# Reading an antibody interface with a Pedobacter YopX domain protein

The starting design is an antibody Fv modelled against a YopX protein domain-containing protein from Pedobacter.

Starting design: VH: QVQLVQSGAEVKKPGASVKVSCKAFGYAFLPNLIHWVRQAPGQGLEWVGWIYGLNGYTNYAQKFQGRVTMTRDTSISTAYMELSRLRSDDTAVYYCARDRLIRTYLDIWGQGTMVTVSS VL: DIQMTQSPSSVSASVGDRVTIACRASESIGNNLNWYQQRPGKAPQLLIYAASTLQSGVPSRFSGSGSGTDFTLTINSLQPEDFATYYCQQSDDYPWTFGGGTKLEIK

Target: MMKLTGKIILKPFATGSKSDHDAVYLETATGDYLLQQKEDNPFECSNLESFAGKNVTVEGELTDYLFIANGVTEVE

Computed backbone of the complex, before any changes:
């Protein structure tokens, strides 16, 4: 279980395909990580999209390029 | 070493079911899709579907809907594909392959599992 | 479903030759086109993704080009280890579909 701080951004996922949609990423000093909650479908935009453009702290587990988010808190 | 290792060859009668396993080594299982692709003898490649390591969501080709079930066991980094009501035209090599979710291509393939369906 | 048509179905060539394999999609797929090599008795291996990007470890004699509906795999200066069947595959829409394959035989 870890915490990361960064900016939530949207990036194209499956770019240029019929499955094209925006995916939610956490932009950090060490890289961009795909954000998913345990219940998220990988081909649907996560409800974490509502934090787009905001600085947040996410709590969860990092595994390779994916951060599995258990909680998200906006940083003031 | 990154690899996918599949279970051994199967011989089945029409009407039976088969379950093929695909164990991942050397990489994180959860963030990836495992696709299943089959190849009938002397034929091309046919996409069957995928399963998401994180939560077990699946997407199946319509032609297999109702006959295929994909599952995974995250504790042993293993994906499974079960095909039921087998018929002779299901005879094929069944491959599992990794799709790093953010990439949309199959970069690591298992060695294949021959499934033979015959009377 | 998006139909992928490869041509030719087989080709015979000599070491050192340049070989070109065509792949056509039944509708525009942008650059969502991958190429795989399958040596006899082996699993397919990724050669090229996004129409033209070489996978790590793939020799520079392989190249891909095209977008939309018409795509080409080119092998410059053919080597003995290139004897294989080549498949294109679209990743634009599900179900993912493959071309019928091109068997490359060495004279």
């Amino acid at each position: 279980m870890m915490k990361l701080t960064g900016k939530i951004i949207l990036k194209p996922f499956a770019t240029g395909s019929k499955s094209d949609h925006d995916a939610v990423y956490l932009e950090t000093a060490t890289g961009d990580y795909l954000l998913q909650q345990k219940e998220d479908n990988p081909f649907e935009c996560s409800n974490l999209e509502s934090f787009a453009g905001k600085n947040v702290t996410v709590e969860g587990e990092l595994t390779d390029y994916l951060f599995i988010a258990n909680g998200v808190t906006e940083v003031e | 070493q990154v690899q996918l290792v599949q279970s051994g060859a199967e011989v089945k009668k029409p009407g039976a079911s088969v379950k093929v396993s695909c164990k991942a080594f050397g990489y994180a299982f959860l963030p990836n899709l495992i696709h299943w692709v089959r190849q009938a003898p002397g034929q091309g490649l046919e996409w069957v579907g995928w399963i998401y390591g994180l939560n077990g969501y699946t997407n199946y080709a319509q032609k297999f809907q109702g006959r295929v079930t994909m599952t995974r066991d995250t504790s042993i980094s293993t994906a499974y594909m079960e095909l039921s009501r087998l018929r002779s035209d299901d005879t094929a090599v069944y491959y599992c392959a990794r799709d790093r979710l953010i990439r949309t291509y199959l970069d690591i393939w298992g060695q294949g599992t021959m499934v033979t369906v015959s009377s | 479903d998006i139909q992928m048509t490869q041509s030719p179905s087989s080709v015979s060539a000599s070491v050192g030759d340049r070989v070109t394999i065509a792949c056509r999609a039944s509708e525009s797929i942008g650059n969502n086109l991958n190429w795989y090599q399958q040596r006899p008795g082996k699993a397919p291996q990724l050669l090229i993704y996004a129409a033209s990007t070489l996978q790590s470890g793939v020799p520079s004699r392989f190249s891909g080009s095209g977008s939309g509906t018409d795509f080409t795999l080119t092998i410059n200066s053919l080597q003995p280890e290139d004897f294989a069947t080549y498949y294109c595959q679209q990743s634009d829409d599900y179900p993912w579909t493959f071309g019928g394959g091109t068997k490359l035989e060495i004279k």

Every structure and outcome here comes from prediction, not measurement. Numbering runs sequentially along each chain, not by an antibody convention.

The heavy-chain loops cover target F13, the stretch from Q36 to F43, and the region around Y65. The light chain meets target G16 to K18 and also reaches F43. Each variant is made from the current lead, initially this design, and only improvements carry forward.

## 1. Heavy-chain Y52D

Problem: Heavy-chain Y52, in CDR-H2, hydrogen-bonds to target Q36 and rests against P42. Is Y52D predicted to be deleterious to binding?

Solution: Yes, severely. The variant cannot be placed on the target with confidence. A short, charged aspartate probably replaces neither the ring's packing nor the hydroxyl's reach.

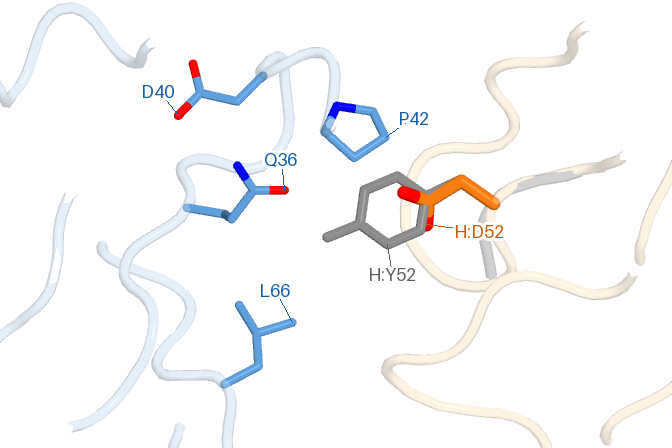
Heavy-chain Y52D laid onto the earlier pose, with the old side chain gray, the new one orange, and target Q36, D40, P42 and L66 blue. These views use one predicted model apiece and draw its polar contacts as dashes; the discussion ignores those that don't recur across predictions.

## 2. Heavy-chain D99Q

Problem: Heavy-chain D99, in CDR-H3, has no consistent target contact. Does D99Q enhance predicted binding?

Solution: Yes, and this variant becomes the current lead. Glutamine only grazes target F43, while light-chain D92 loses its contact with target S17. Removing a charge beside a hydrophobic ring may be what helps.

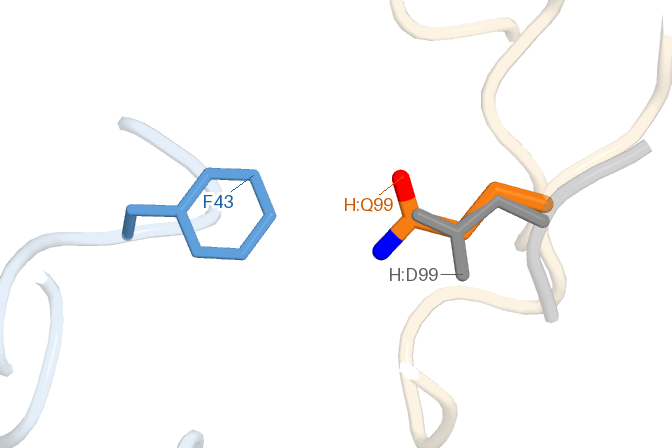
Heavy-chain D99Q beside target F43.

## 3. Heavy-chain Y52K

Problem: Heavy-chain Y52 still meets target Q36 and P42. Might the Y52K variant be expected to bind more poorly?

Solution: Yes, far poorer binding is expected, and no reliable placement emerges. Since both charges fare badly, the missing tyrosine is the likelier cause.

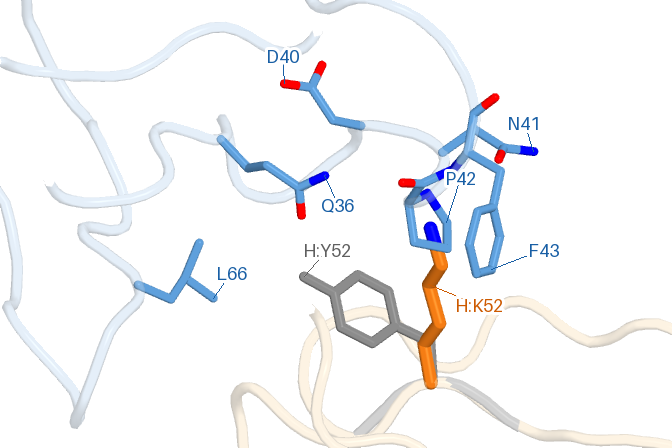
Heavy-chain Y52K laid onto the earlier pose, near target Q36, D40, P42 and F43.

## 4. Light-chain N32F

Problem: Light-chain N32, in CDR-L1, hydrogen-bonds to the backbone of target G16 and touches S17. Is N32F deleterious to modelled binding?

Solution: Yes. The ring lies along target A14 to S17, and new hydrogen bonds form elsewhere with target K18 and S19, but heavy-chain P31 loses target T63. A bulky hydrophobic group may suit this largely polar loop poorly.

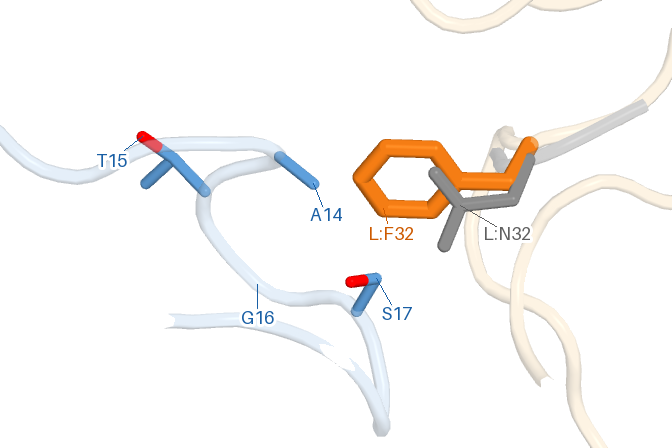
Light-chain N32F with target A14, T15, G16 and S17.

## 5. Light-chain N32E

Problem: Consider the same asparagine, against target G16 and S17. Does light-chain N32E enhance computed binding?

Solution: No, it is essentially unaltered, so N32 stays. Glutamate just brushes target A14, and light-chain D93 gains a backbone hydrogen bond with target G16. The asparagine's own bond appears replaceable, which points to bulk or hydrophobicity as phenylalanine's drawback.

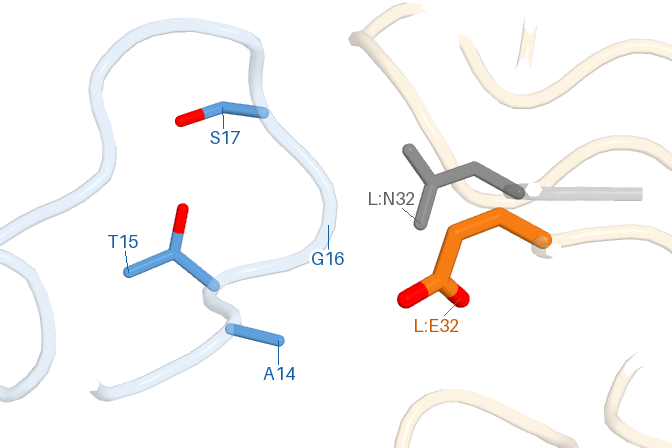
Light-chain N32E alongside target A14 to S17.

## 6. Heavy-chain Y57G

Problem: Heavy-chain Y57, in CDR-H2, hydrogen-bonds to the backbone of target E39 and covers D40 to P42. Should we expect Y57G to weaken binding?

Solution: Yes, weaker binding is expected. Glycine keeps no lasting contact, presumably leaving this target loop less supported.

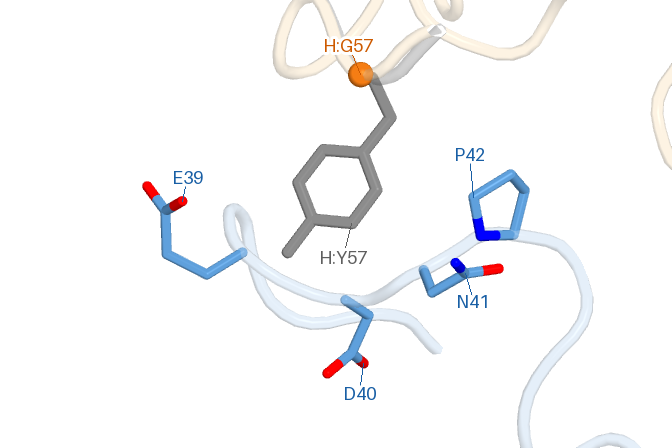
Heavy-chain Y57G with target E39, D40, N41 and P42.

## 7. Heavy-chain Y52N

Problem: Heavy-chain Y52N puts a neutral amide where tyrosine meets target Q36 and P42. Is the change predicted to be deleterious?

Solution: Yes, strongly. The antibody adopts a different pose, with N52 hydrogen-bonding to the backbone of target A14. Acid, base and amide all fall short, suggesting that the original pose depends on tyrosine's ring and reach.

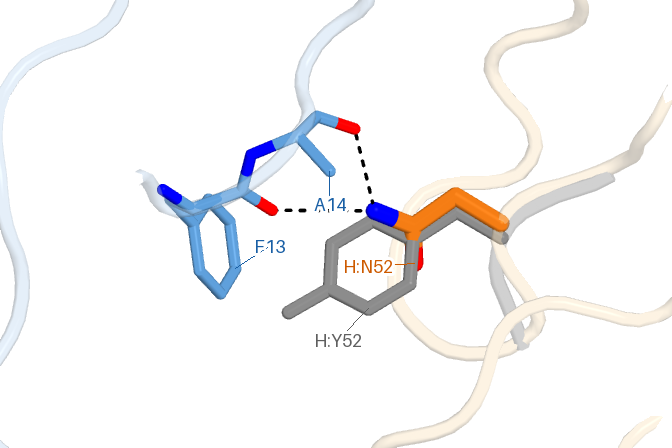
Heavy-chain Y52N near target F13 and A14, with the earlier binder laid onto the new pose.

## 8. Heavy-chain T104L

Problem: Heavy-chain T104, in CDR-H3, makes no persistent target contact. Does the T104L variant enhance predicted binding?

Solution: Yes, and T104L joins D99Q in the current lead. Leucine settles against target F13 and A14, and light-chain D92 regains target S17. The added hydrophobic contact apparently outweighs the salt bridges lost from heavy-chain R100 to target D64 and from light-chain D92 to target K18.

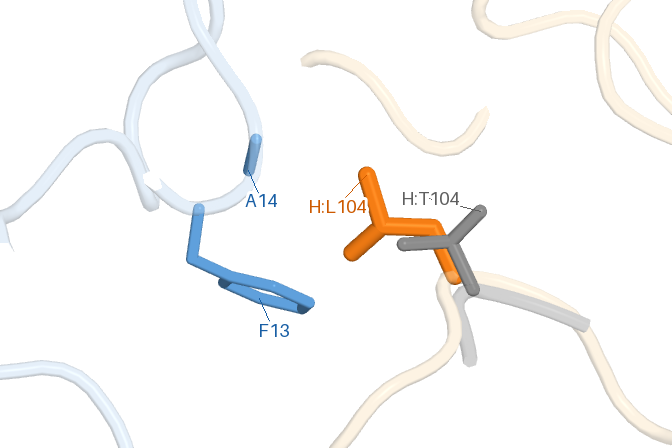
Heavy-chain T104L with target F13 and A14.

## 9. Light-chain N31I

Problem: Light-chain N31, in CDR-L1, does not steadily touch the target. Might N31I be expected to impair binding?

Solution: Yes, poorer binding is expected. Isoleucine makes no steady contact either. Among other shifts, heavy-chain L104 loses target F13 while heavy-chain R100 recovers its salt bridge. These mixed contacts do not explain the result.

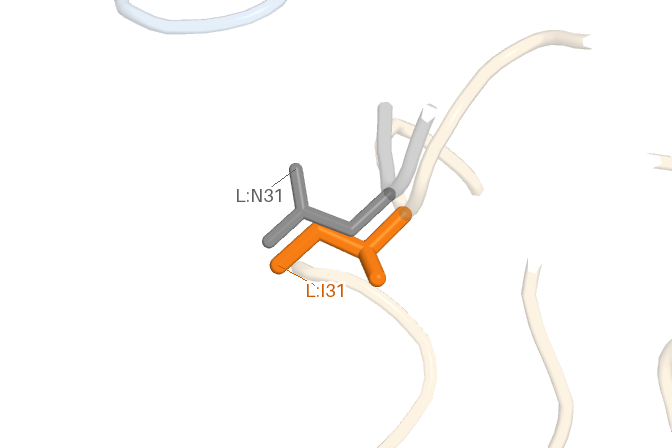
Light-chain N31I, with no target residue near enough to draw.

## 10. Heavy-chain P31F

Problem: Heavy-chain P31, in CDR-H1, nestles against target T63, Y65 and L66, and its backbone hydrogen-bonds to Y65. Is P31F deleterious to computed binding?

Solution: Yes, greatly, and no trustworthy pose is found. Phenylalanine may be too large here, and the loop may need proline's rigidity.

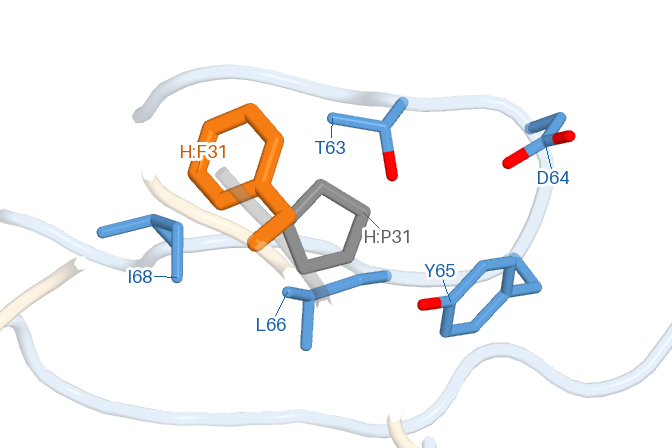
Heavy-chain P31F with target T63 to L66 and I68.

## 11. Light-chain Y94F

Problem: Light-chain Y94, in CDR-L3, only skims target S19 and F43 in the current lead. Does Y94F enhance modelled binding?

Solution: Yes, and the change is kept. The ring now sits against target F43. Heavy-chain I102 trades target Y65 for F13 and L34, while heavy-chain L101 releases target F43. Dropping the hydroxyl probably lets the aromatic rings meet without burying a polar group.

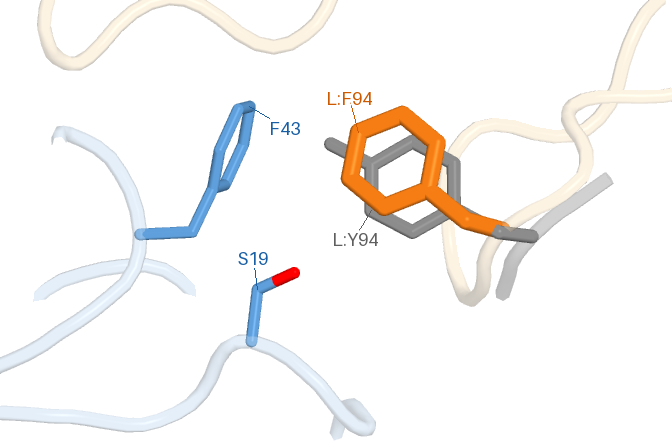
Light-chain Y94F with target S19 and F43.

## 12. Heavy-chain R103W

Problem: Heavy-chain R103, in CDR-H3, makes glancing contact with target F13. Might the R103W variant be expected to bind more poorly?

Solution: No; predicted binding is similar, and R103 stays. Tryptophan also scarcely reaches F13, suggesting a peripheral position.

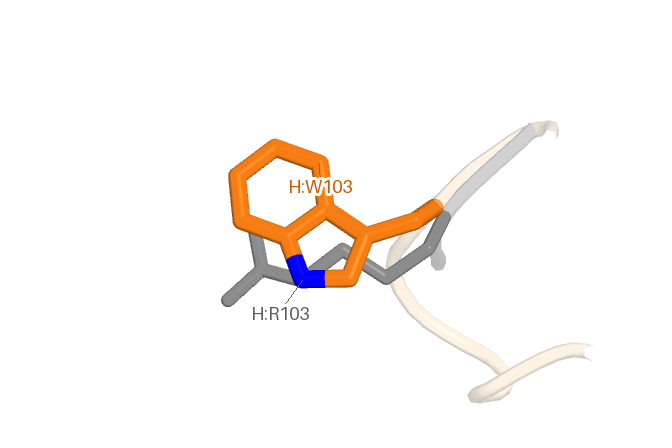
Heavy-chain R103W, with no target residue close enough to show.

## 13. Light-chain F94G

Problem: Light-chain F94 leans on target F43. Is F94G predicted to be deleterious?

Solution: Yes, severely. Glycine loses the contact, although light-chain W96 now meets target F43. Both tyrosine and phenylalanine supply a ring at position 94, and removing it likely leaves a gap.

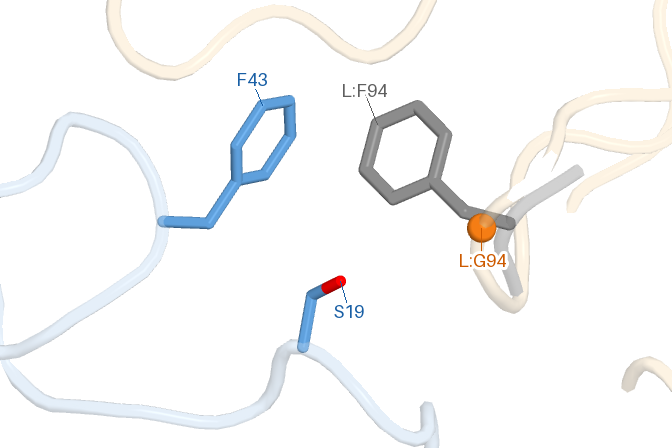
Light-chain F94G with target S19 and F43.

## 14. Heavy-chain L101W

Problem: Heavy-chain L101, in CDR-H3, fits among target L34, Q36, P42 and Y65, with a backbone hydrogen bond to Y65. Does L101W enhance predicted binding?

Solution: No, it reduces it. Tryptophan keeps those contacts and adds target F13 and A23, but heavy-chain I102 loses target F13 and L34, and heavy-chain L54 loses target K38. The larger ring seems to gain contacts at other residues' expense.

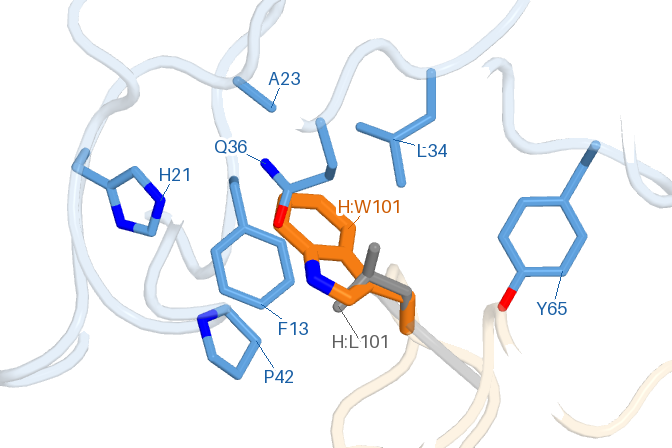
Heavy-chain L101W among target F13, A23, L34, Q36, P42 and Y65.

## 15. Heavy-chain L54R

Problem: Heavy-chain L54, in CDR-H2, lies against target K38 and I68. Should we expect poorer binding from L54R?

Solution: Yes, far poorer binding is predicted. Arginine keeps these contacts and hydrogen-bonds to the backbone of target Q37 and K38. However, heavy-chain N55 loses its bond to target K38, and heavy-chain Y57 and L101 lose target D40 and Q36, respectively. A long, positive side chain beside a lysine and an isoleucine may disturb the surrounding fit.

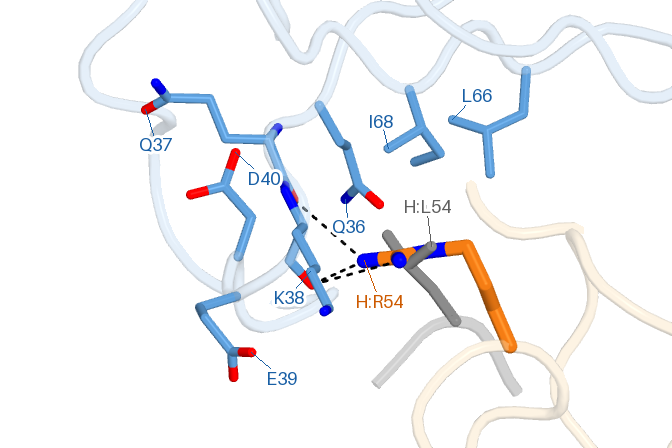
Heavy-chain L54R with target Q36 to D40, L66 and I68.

## What this target wants

The best design combines heavy-chain D99Q and T104L with light-chain Y94F. It is predicted to bind far better than the start, through a confidently modelled interface.

Final design: VH: QVQLVQSGAEVKKPGASVKVSCKAFGYAFLPNLIHWVRQAPGQGLEWVGWIYGLNGYTNYAQKFQGRVTMTRDTSISTAYMELSRLRSDDTAVYYCARQRLIRLYLDIWGQGTMVTVSS VL: DIQMTQSPSSVSASVGDRVTIACRASESIGNNLNWYQQRPGKAPQLLIYAASTLQSGVPSRFSGSGSGTDFTLTINSLQPEDFATYYCQQSDDFPWTFGGGTKLEIK

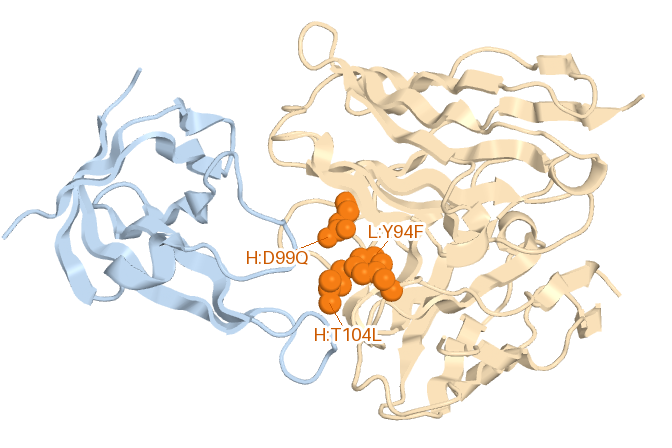
The final complex, with the target pale blue, the binder pale orange and the changed side chains as orange spheres.

The predictions favor a foundation of heavy-chain residues: compact proline at 31 against target Y65, tyrosines at 52 and 57 along target Q36 to P42, leucine at 54 beside target I68, and leucine at 101 between target P42 and Y65. They also favor neutral glutamine at heavy-chain 99 and phenylalanine at light-chain 94 around target F43, with leucine at heavy-chain 104 reaching target F13 and A14.

They disfavor stripping away contacting rings, introducing charge at heavy-chain 52 or 54, enlarging heavy-chain 31 or 101, and making light-chain 31 or 32 hydrophobic. In these models, a well-fitted side chain matters more than extra contacts.